Interviewer: The surface in question is mostly helical, on a cobalt transporter from Lachnospiraceae (the sequence may be just one domain of it). The binder is a nanobody. What does it cover there?

Target: MHLVHDENGNLIVHGDHNHEDHHDHTHHHEPKDENLAVLTYMLQHNEHHATELVQMAEKLEKEGFSDTAAEIREGVENFHKANAHLKKALEALNK
Starting binder: QVQLVESGGGLVQAEGSLRLSCLVSGDVGSIYILGWYRQAPGKQREFVARISDSDTIGYADSVRGRFTISKDNSKKTLYLQMGSLQPEDTAVYYCRLISGKIYWGQGTQVTVSS

This is the structural model for those sequences.
Amino acid sequence: MHLVHDENGNLIVHGDHNHEDHHDHTHHHEPKDENLAVLTYMLQHNEHHATELVQMAEKLEKEGFSDTAAEIREGVENFHKANAHLKKALEALNK
Amino acid sequence: QVQLVESGGGLVQAEGSLRLSCLVSGDVGSIYILGWYRQAPGKQREFVARISDSDTIGYADSVRGRFTISKDNSKKTLYLQMGSLQPEDTAVYYCRLISGKIYWGQGTQVTVSS
């Protein structure tokens, strides 16, 4: 009944609700729960990447690669815009 | 490793009050949804209340106005304040976290006598 991602990013929904309970395969698991788990995963992952890219841009600017750093910062800005949309979707789905 | 441990259940008379706690341990991440579900004997587990990391709150219609969900980030604890309890609220109450995965606690029994 449960869809999960493993540590390699495969989607996993786990609640030890694994089984059996008869028939529980549909009962405490709602279709939106899987999508909520994926959205929380992707948002957390994207926030981590954005942070790493900011750090990279800072290092490149100090090393004299200002044009490269600027392009990376534009990429980070686009990540934030995308994440804002995904966060709205998450909150709307959670209603 | 994330773990959820509920506490605060017990026996209470109708119209009484009870406060449940759920201690969340482990690395949860910044984006999450915490909630309470309950399961009465012979019935399917049902949604009670939820709260997100942004403090967006939802309640099942059957508990709206009587139950209050809240969280204390510094204590990593989710709460459910239950008021105006009725025998129909008798169930095992489970804490649930969605944060990349779905995690459940072991449950705590609430019994409301008439």

Designer: Two stretches of helix and a nearby loop. Target residues D33 to E47 offer a greasy strip, L36, A37 and L43, edged by polar T40, Q44 and E47. Target residues K87 to N94 add charge, mainly K87 and E91, and K95 lies just beyond. The binder's CDR1 lies along T40 to E47, its CDR2 faces K87 to K95, and its CDR3 sits over D33, L36 and A37. Binder numbering simply runs along the chain. Every structure and every binding effect here is a computed estimate, and none has been tested in the lab.

Interviewer: The first trial is I33H, in CDR1. Would it hurt how this binder sticks to the target?

Designer: I33 rests against the target's L36 and N94. Yes, the replacement is predicted to hurt, plainly. The model finds no dependable placement for H33. A likely reason is that histidine is more polar than isoleucine and suits L36 less well. The starting design remains the current lead.

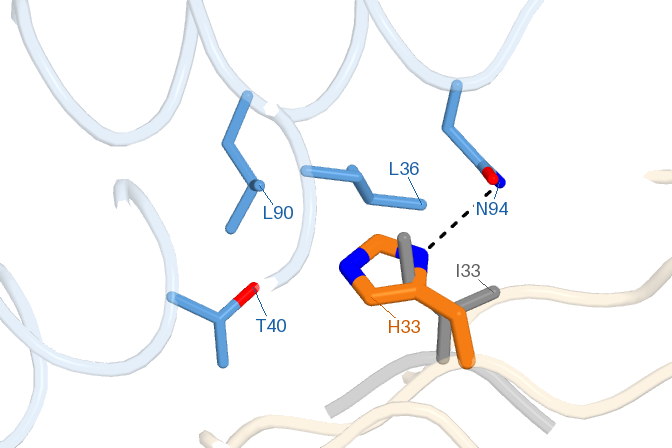
I33H in close-up, with the old side chain gray, the new one orange and target residues L36, T40, L90 and N94 blue. These views use one predicted model apiece and draw its polar contacts as dashes; the text counts only contacts that most of the models share.

Interviewer: Next is S30I, also in CDR1. What's it likely to do to binding?

Designer: S30 hydrogen-bonds to the target's E47. The replacement is likely to diminish binding, and by a large margin in the predictions. No trustworthy pose comes back. Isoleucine is both bulkier than serine and unable to make that hydrogen bond, so either could be to blame. The lead is unchanged.

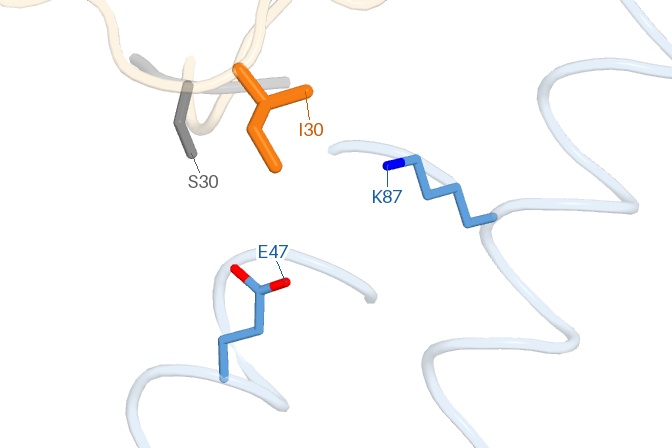
S30I in close-up, with target residues E47 and K87.

Interviewer: Back to position 33, with I33V. Would that tighten or loosen the grip on the target?

Designer: The isoleucine's neighbors are again L36 and N94. Loosen it, by a lot, according to the predictions, and V33 has no reliable position. Valine is greasy too, only smaller, so greasiness alone doesn't seem to be enough here. Lost contact area is the probable reason. I33 stays.

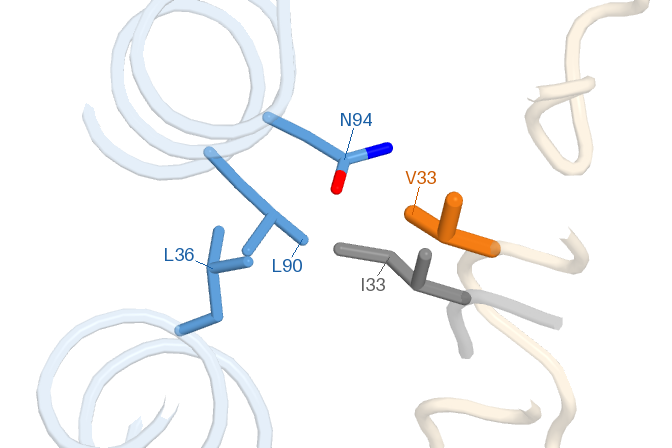
I33V in close-up, with target residues L36, L90 and N94.

Interviewer: Now CDR3, with G100W. Which way does binding to the target move?

Designer: G100 has no side chain, but its backbone hydrogen-bonds to the target's T40. No directional change is predicted. The binder shifts its pose: W100 lies against Q44 and H48, and R50 gains a salt bridge with E30, while S30 loses E47 and I33 loses N94. Perhaps the gains and losses roughly cancel. The lead isn't replaced.

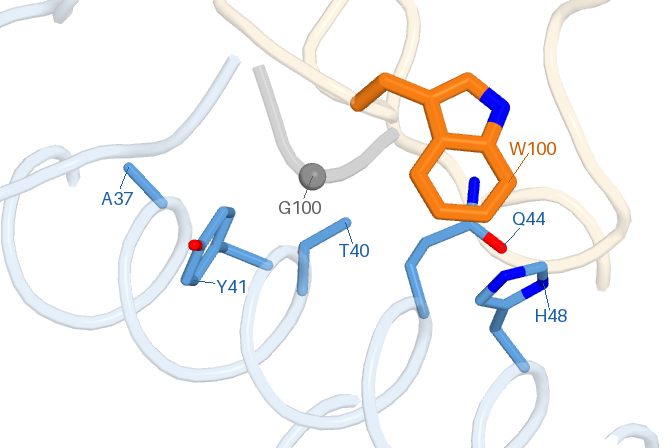
G100W in close-up, with target residues A37, T40, Y41, Q44 and H48.

Interviewer: The next trial joins two replacements, S54N/G100H. Would the pair hurt how the binder sticks?

Designer: In CDR2, S54 hydrogen-bonds to the target's K87, and G100 offers its backbone to T40. Yes, the pair is predicted to hurt badly. Neither new residue can be placed with confidence. Both side chains are larger than the ones they replace, which may be the trouble, but the trial can't say which one matters. Both are dropped.

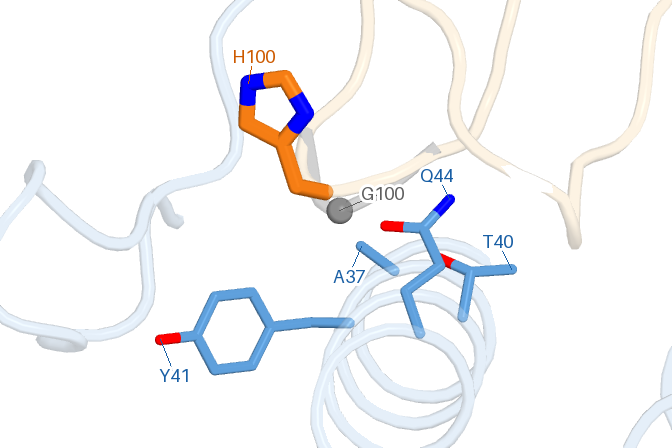
G100H in close-up, laid onto the earlier design's pose, with target residues A37, T40, Y41 and Q44.

Interviewer: Another pair in CDR3, G100L/I102F. What's it likely to do to binding?

Designer: G100 makes the backbone hydrogen bond to T40, and I102 leans on the target's D33. The pair will likely diminish binding, a plain loss in the predictions. The model offers no firm pose, so the contacts can't explain the result or divide the blame. The starting design is still the one to beat.

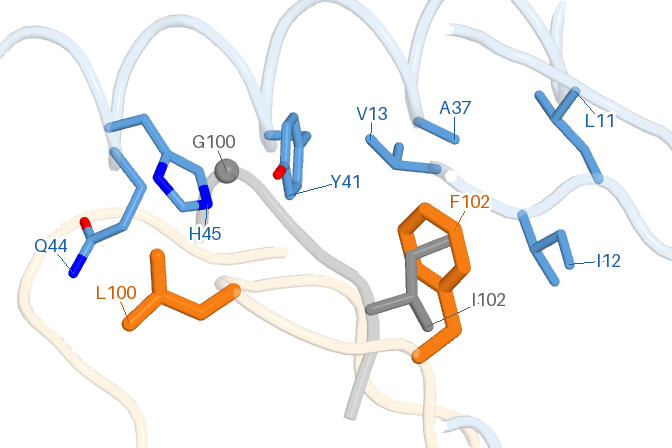
G100L/I102F in close-up, with target residues L11, I12, V13, A37, Y41, Q44 and H45.

Interviewer: S30Q returns to the serine. Does it tighten or loosen the grip?

Designer: That serine has its hydrogen bond to E47. Loosen it, and by a large predicted margin. Q30 ends up without a believable position. Glutamine can still hydrogen-bond, so losing that ability can't be the whole story at position 30. The extra size is the likelier problem. S30 stays.

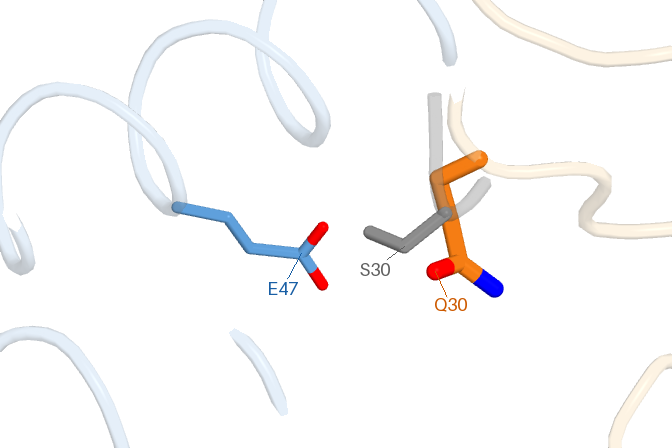
S30Q in close-up, with target residue E47.

Interviewer: G29L/I33P changes two CDR1 positions. What is the direction of any change in binding?

Designer: G29 only grazes the target's Q44, while I33 sits against L36 and N94. Downward: binding is predicted to deteriorate, plainly. Neither residue settles into a clear pose. Proline is rigid and smaller than isoleucine, which may not suit this spot, but L29 could be at fault just as well. Neither is kept.

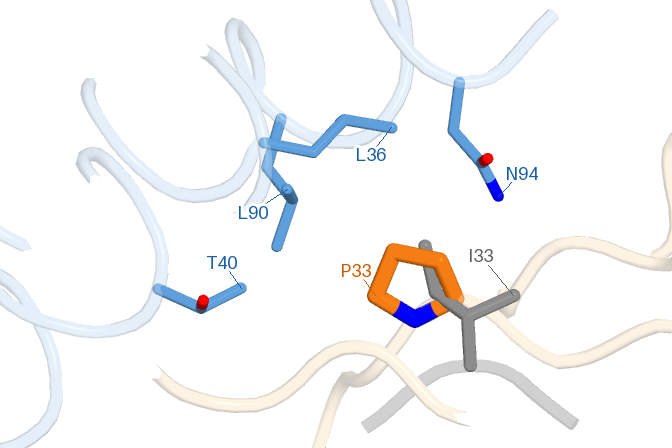
I33P in close-up, with target residues L36, T40, L90 and N94.

Interviewer: I33L/R50I pairs CDR1 with CDR2. Would it hurt the binding?

Designer: I33 has its contacts with L36 and N94. R50 does more: its side chain hydrogen-bonds to N94 and to the backbone of N94 and K95, though it also sits near K32, which has the same charge. Yes, a large loss is predicted, with no usable pose. Isoleucine can't make R50's hydrogen bonds, a plausible cause, but I33L isn't cleared either. The lead keeps I33 and R50.

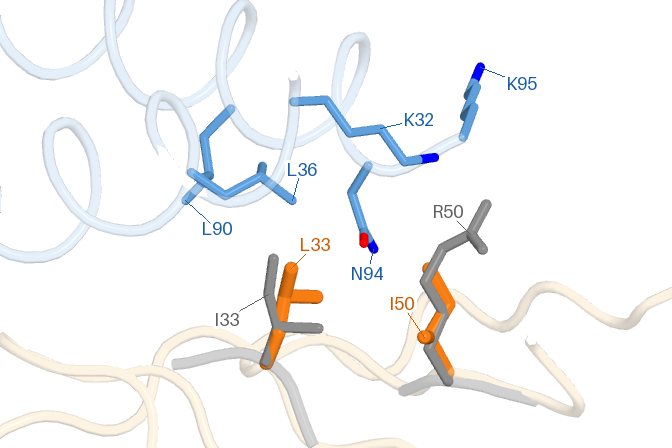
I33L/R50I in close-up, laid onto the earlier design's pose, with target residues K32, L36, L90, N94 and K95.

Interviewer: S30M is one more replacement for the serine. What's it likely to do?

Designer: The contact at stake is again the hydrogen bond to E47. It will likely diminish binding, with another large predicted drop and no solid pose. Methionine is long and nonpolar. Isoleucine, glutamine and methionine differ in polarity but are all bigger than serine, so size is the reason that fits all three. Serine stays.

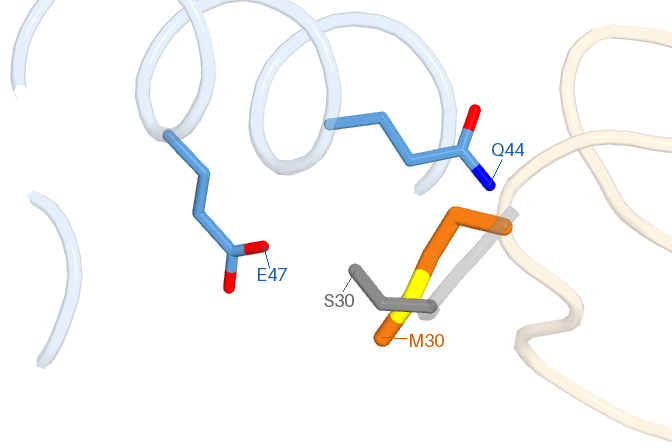
S30M in close-up, laid onto the earlier design's pose, with target residues Q44 and E47.

Interviewer: I31Y/S99N changes CDR1 and CDR3 together. Does it tighten or loosen the grip on the target?

Designer: I31 nestles among the target's T40, L43, Q44 and E47, and S99 hydrogen-bonds to Q44. Tighten it, a plain gain in the predictions. Y31 lies against L43, Q44 and K87 and hydrogen-bonds to E47, while N99 only brushes T40. Tyrosine offers both a broad ring and a polar group, which suits this mixed patch, though the gain belongs to the pair. S30 loses its own bond to E47. I31Y/S99N becomes the current lead.

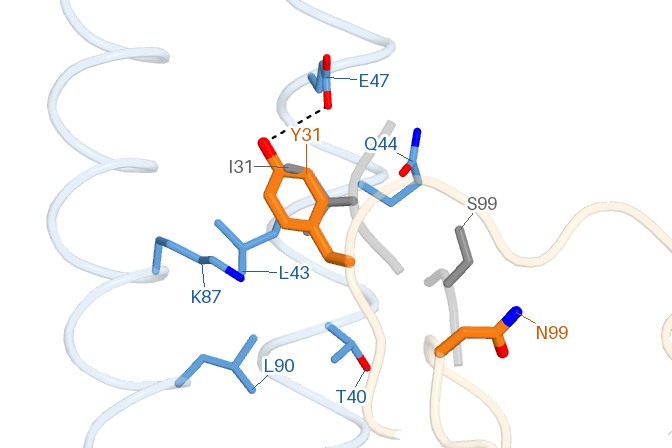
I31Y/S99N in close-up, with target residues T40, L43, Q44, E47, K87 and L90.

Interviewer: From that lead, D53P/T56F changes CDR2. Which way does binding go?

Designer: D53 forms a salt bridge with the target's K87, despite sitting near like-charged E91. T56 hydrogen-bonds to E91, touches K95 and makes a backbone hydrogen bond to N94. Downward, and by a large predicted margin. No convincing pose emerges. Proline has no charge to offer K87 and phenylalanine's side chain can't hydrogen-bond to E91, so either change could be costly. The lead keeps D53 and T56.

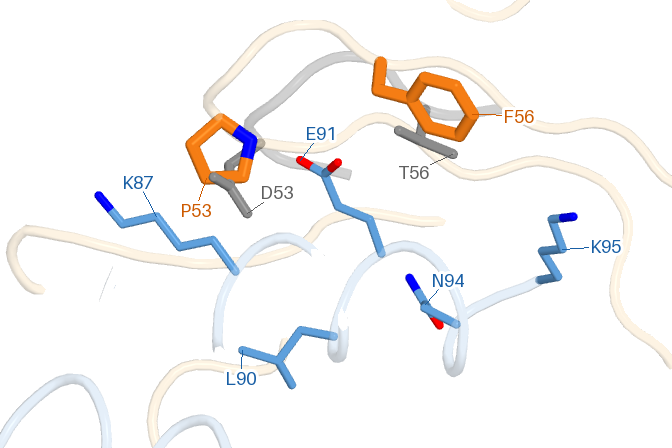
D53P/T56F in close-up, with target residues K87, L90, E91, N94 and K95.

Interviewer: K101H is a single replacement in CDR3. Would it hurt how the binder sticks?

Designer: K101 has no steady contact with the target. No, there's likely no real effect, by prediction. H101 just skims I12. With so little touching before or after, a flat result is unsurprising. The lead keeps its lysine.

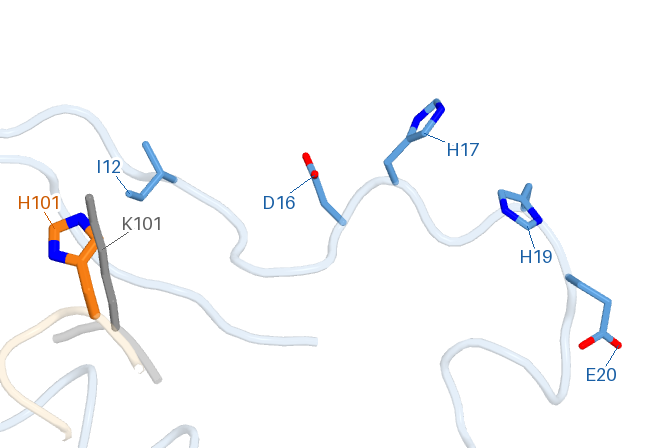
K101H in close-up, with target residues I12, D16, H17, H19 and E20.

Interviewer: G29T/G100S gives side chains to two glycines. What's that likely to do to binding?

Designer: G29 lightly touches Q44, and G100 has its backbone hydrogen bond to T40. The pair will likely diminish binding, a plain predicted loss. Yet T29 rests on Q44, and S100 keeps the bond to T40 and adds contact with Y41. The contacts don't explain the drop, which shows that more contact isn't always better. Both glycines stay.

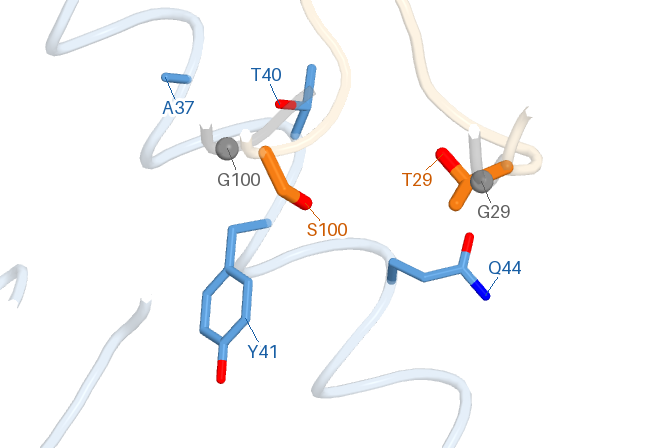
G29T/G100S in close-up, with target residues A37, T40, Y41 and Q44.

Interviewer: Y31A/R50H goes back to the new tyrosine and adds the CDR2 arginine. Tighter or looser?

Designer: Y31 touches L43, Q44 and K87 and hydrogen-bonds to E47. R50 has a salt bridge with E30 as well as its hydrogen bonds around N94 and K95. Looser, plainly, in the predictions. The pose shifts. A31 reaches only L43, plus a backbone hydrogen bond to Q44, and H50 holds only N94. Both side chains are smaller and give up contacts, a likely cause, but the two can't be separated. Y31 and R50 stay.

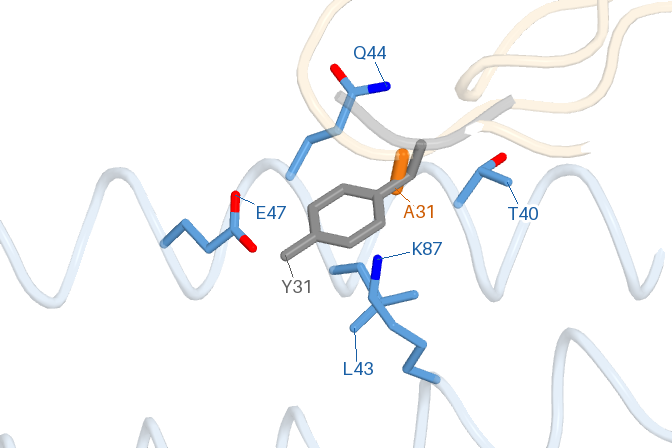
Y31A in close-up, with target residues T40, L43, Q44, E47 and K87.

Interviewer: I98K puts a charge into CDR3. What is the direction of any change?

Designer: I98 sits against the target's D33, L36 and A37. Downward, with binding predicted to deteriorate greatly. K98 has no position the model can stand behind. A charged lysine is probably a poor match for greasy L36 and A37, even with acidic D33 nearby. I98 stays.

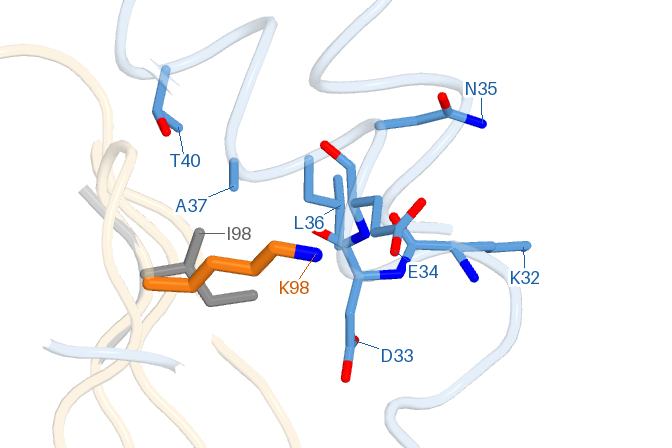
I98K in close-up, laid onto the earlier design's pose, with target residues K32, D33, E34, N35, L36, A37 and T40.

Interviewer: R96L takes a charge out of CDR3. Would that hurt?

Designer: R96 makes a salt bridge with the target's D33. No, it should help, actually: the prediction is a plain gain. L96 has only slight contact with D33, but the binder's Y37 now hydrogen-bonds to D33, and T56 touches E91. Those gains may contribute, though the contacts don't clearly explain why losing a salt bridge pays. R96L joins I31Y/S99N in the current lead.

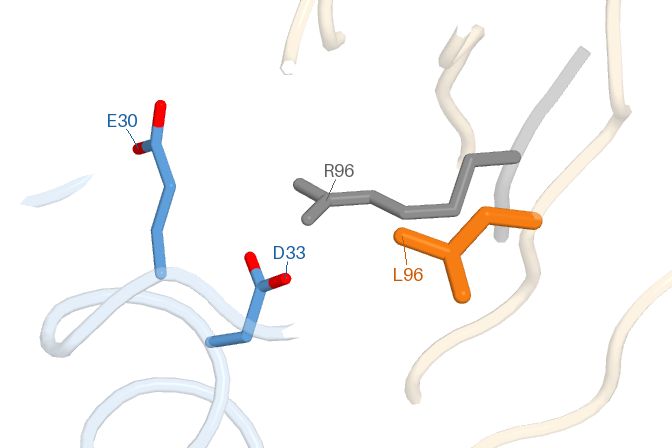
R96L in close-up, with target residues E30 and D33.

Interviewer: L96K/I102F changes that leucine again and also its CDR3 neighbor. What's it likely to do to binding?

Designer: L96 hardly meets D33, and I102 leans on D33. The pair will likely enhance binding, a further plain gain in the predictions. K96 forms a salt bridge with D33, and F102 spreads over D33, E34 and A37. Opposite charge and a larger aromatic surface both make sense here, but the credit is shared. F102 also appeared in the losing pair with L100, so its partners may matter. L96K/I102F enters the lead.

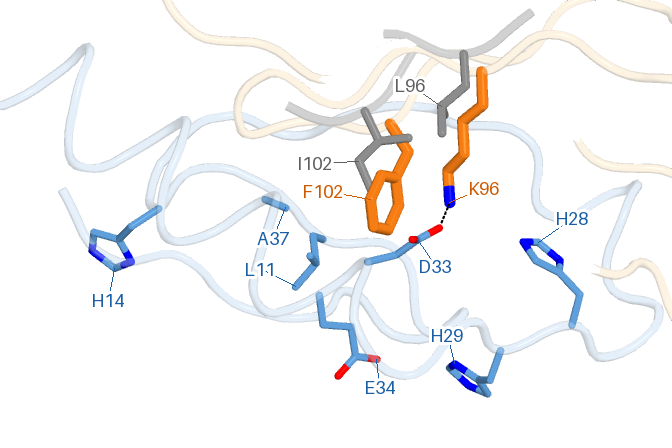
L96K/I102F in close-up, with target residues L11, H14, H28, H29, D33, E34 and A37.

Interviewer: T56I is a single replacement in CDR2. Does it tighten or loosen the grip?

Designer: T56 hydrogen-bonds to E91, touches E91 and K95, and has its backbone hydrogen bond to N94. Loosen it, plainly, by prediction. I56 keeps everything except the hydrogen bond to E91, and R50 loses its bond to the backbone of K95. Isoleucine's nonpolar side chain can't serve E91, the likely reason. T56 stays.

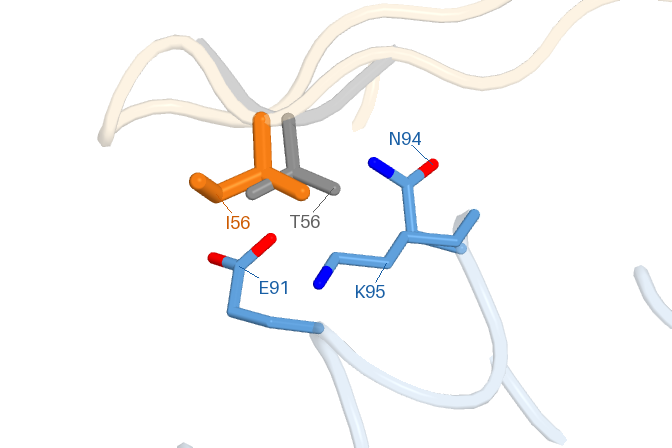
T56I in close-up, with target residues E91, N94 and K95.

Interviewer: So which design is the overall best?

Designer: The one carrying I31Y, S99N, R96K and I102F relative to the start. It is predicted to bind far better than the starting design, and the model has moderate confidence in its interface.

Final binder: QVQLVESGGGLVQAEGSLRLSCLVSGDVGSYYILGWYRQAPGKQREFVARISDSDTIGYADSVRGRFTISKDNSKKTLYLQMGSLQPEDTAVYYCKLINGKFYWGQGTQVTVSS

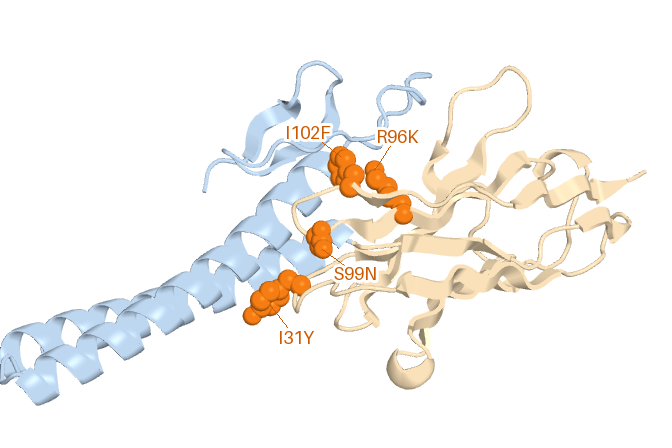
The whole final complex, with the target pale blue, the binder pale orange and the side chains that differ from the start as orange spheres.

Interviewer: What does this target want from a binder, then?

Designer: For the helix from D33 to E47, the predictions favor greasy side chains in the middle and polar ones at the edge. Position 33 wants isoleucine, against L36, L90 and N94: histidine and even valine lose on their own, while leucine and proline were tried only in losing pairs. Position 98 wants a greasy side chain too, and a lysine there should be avoided. Position 31 appears to suit tyrosine, which meets L43 and E47 at once, though it was never tested alone. Position 30 should stay a small serine.

For K87 to K95, polar and charged side chains look best. T56 is the clearest case, since its hydrogen bond to E91 is the main thing isoleucine gives up. D53 facing K87 and R50 reaching N94 and K95 look worth keeping, but they were changed only alongside other residues.

Near D33, lysine at 96 with phenylalanine at 102 is the favored combination. Leucine at 96 also beat arginine, so a salt bridge there isn't strictly required. At 100, glycine is the safe choice: tryptophan alone changed nothing, and the other replacements lost only in pairs. The broader lesson is to match the chemistry of each patch and to be wary of added bulk, even when it brings new contacts.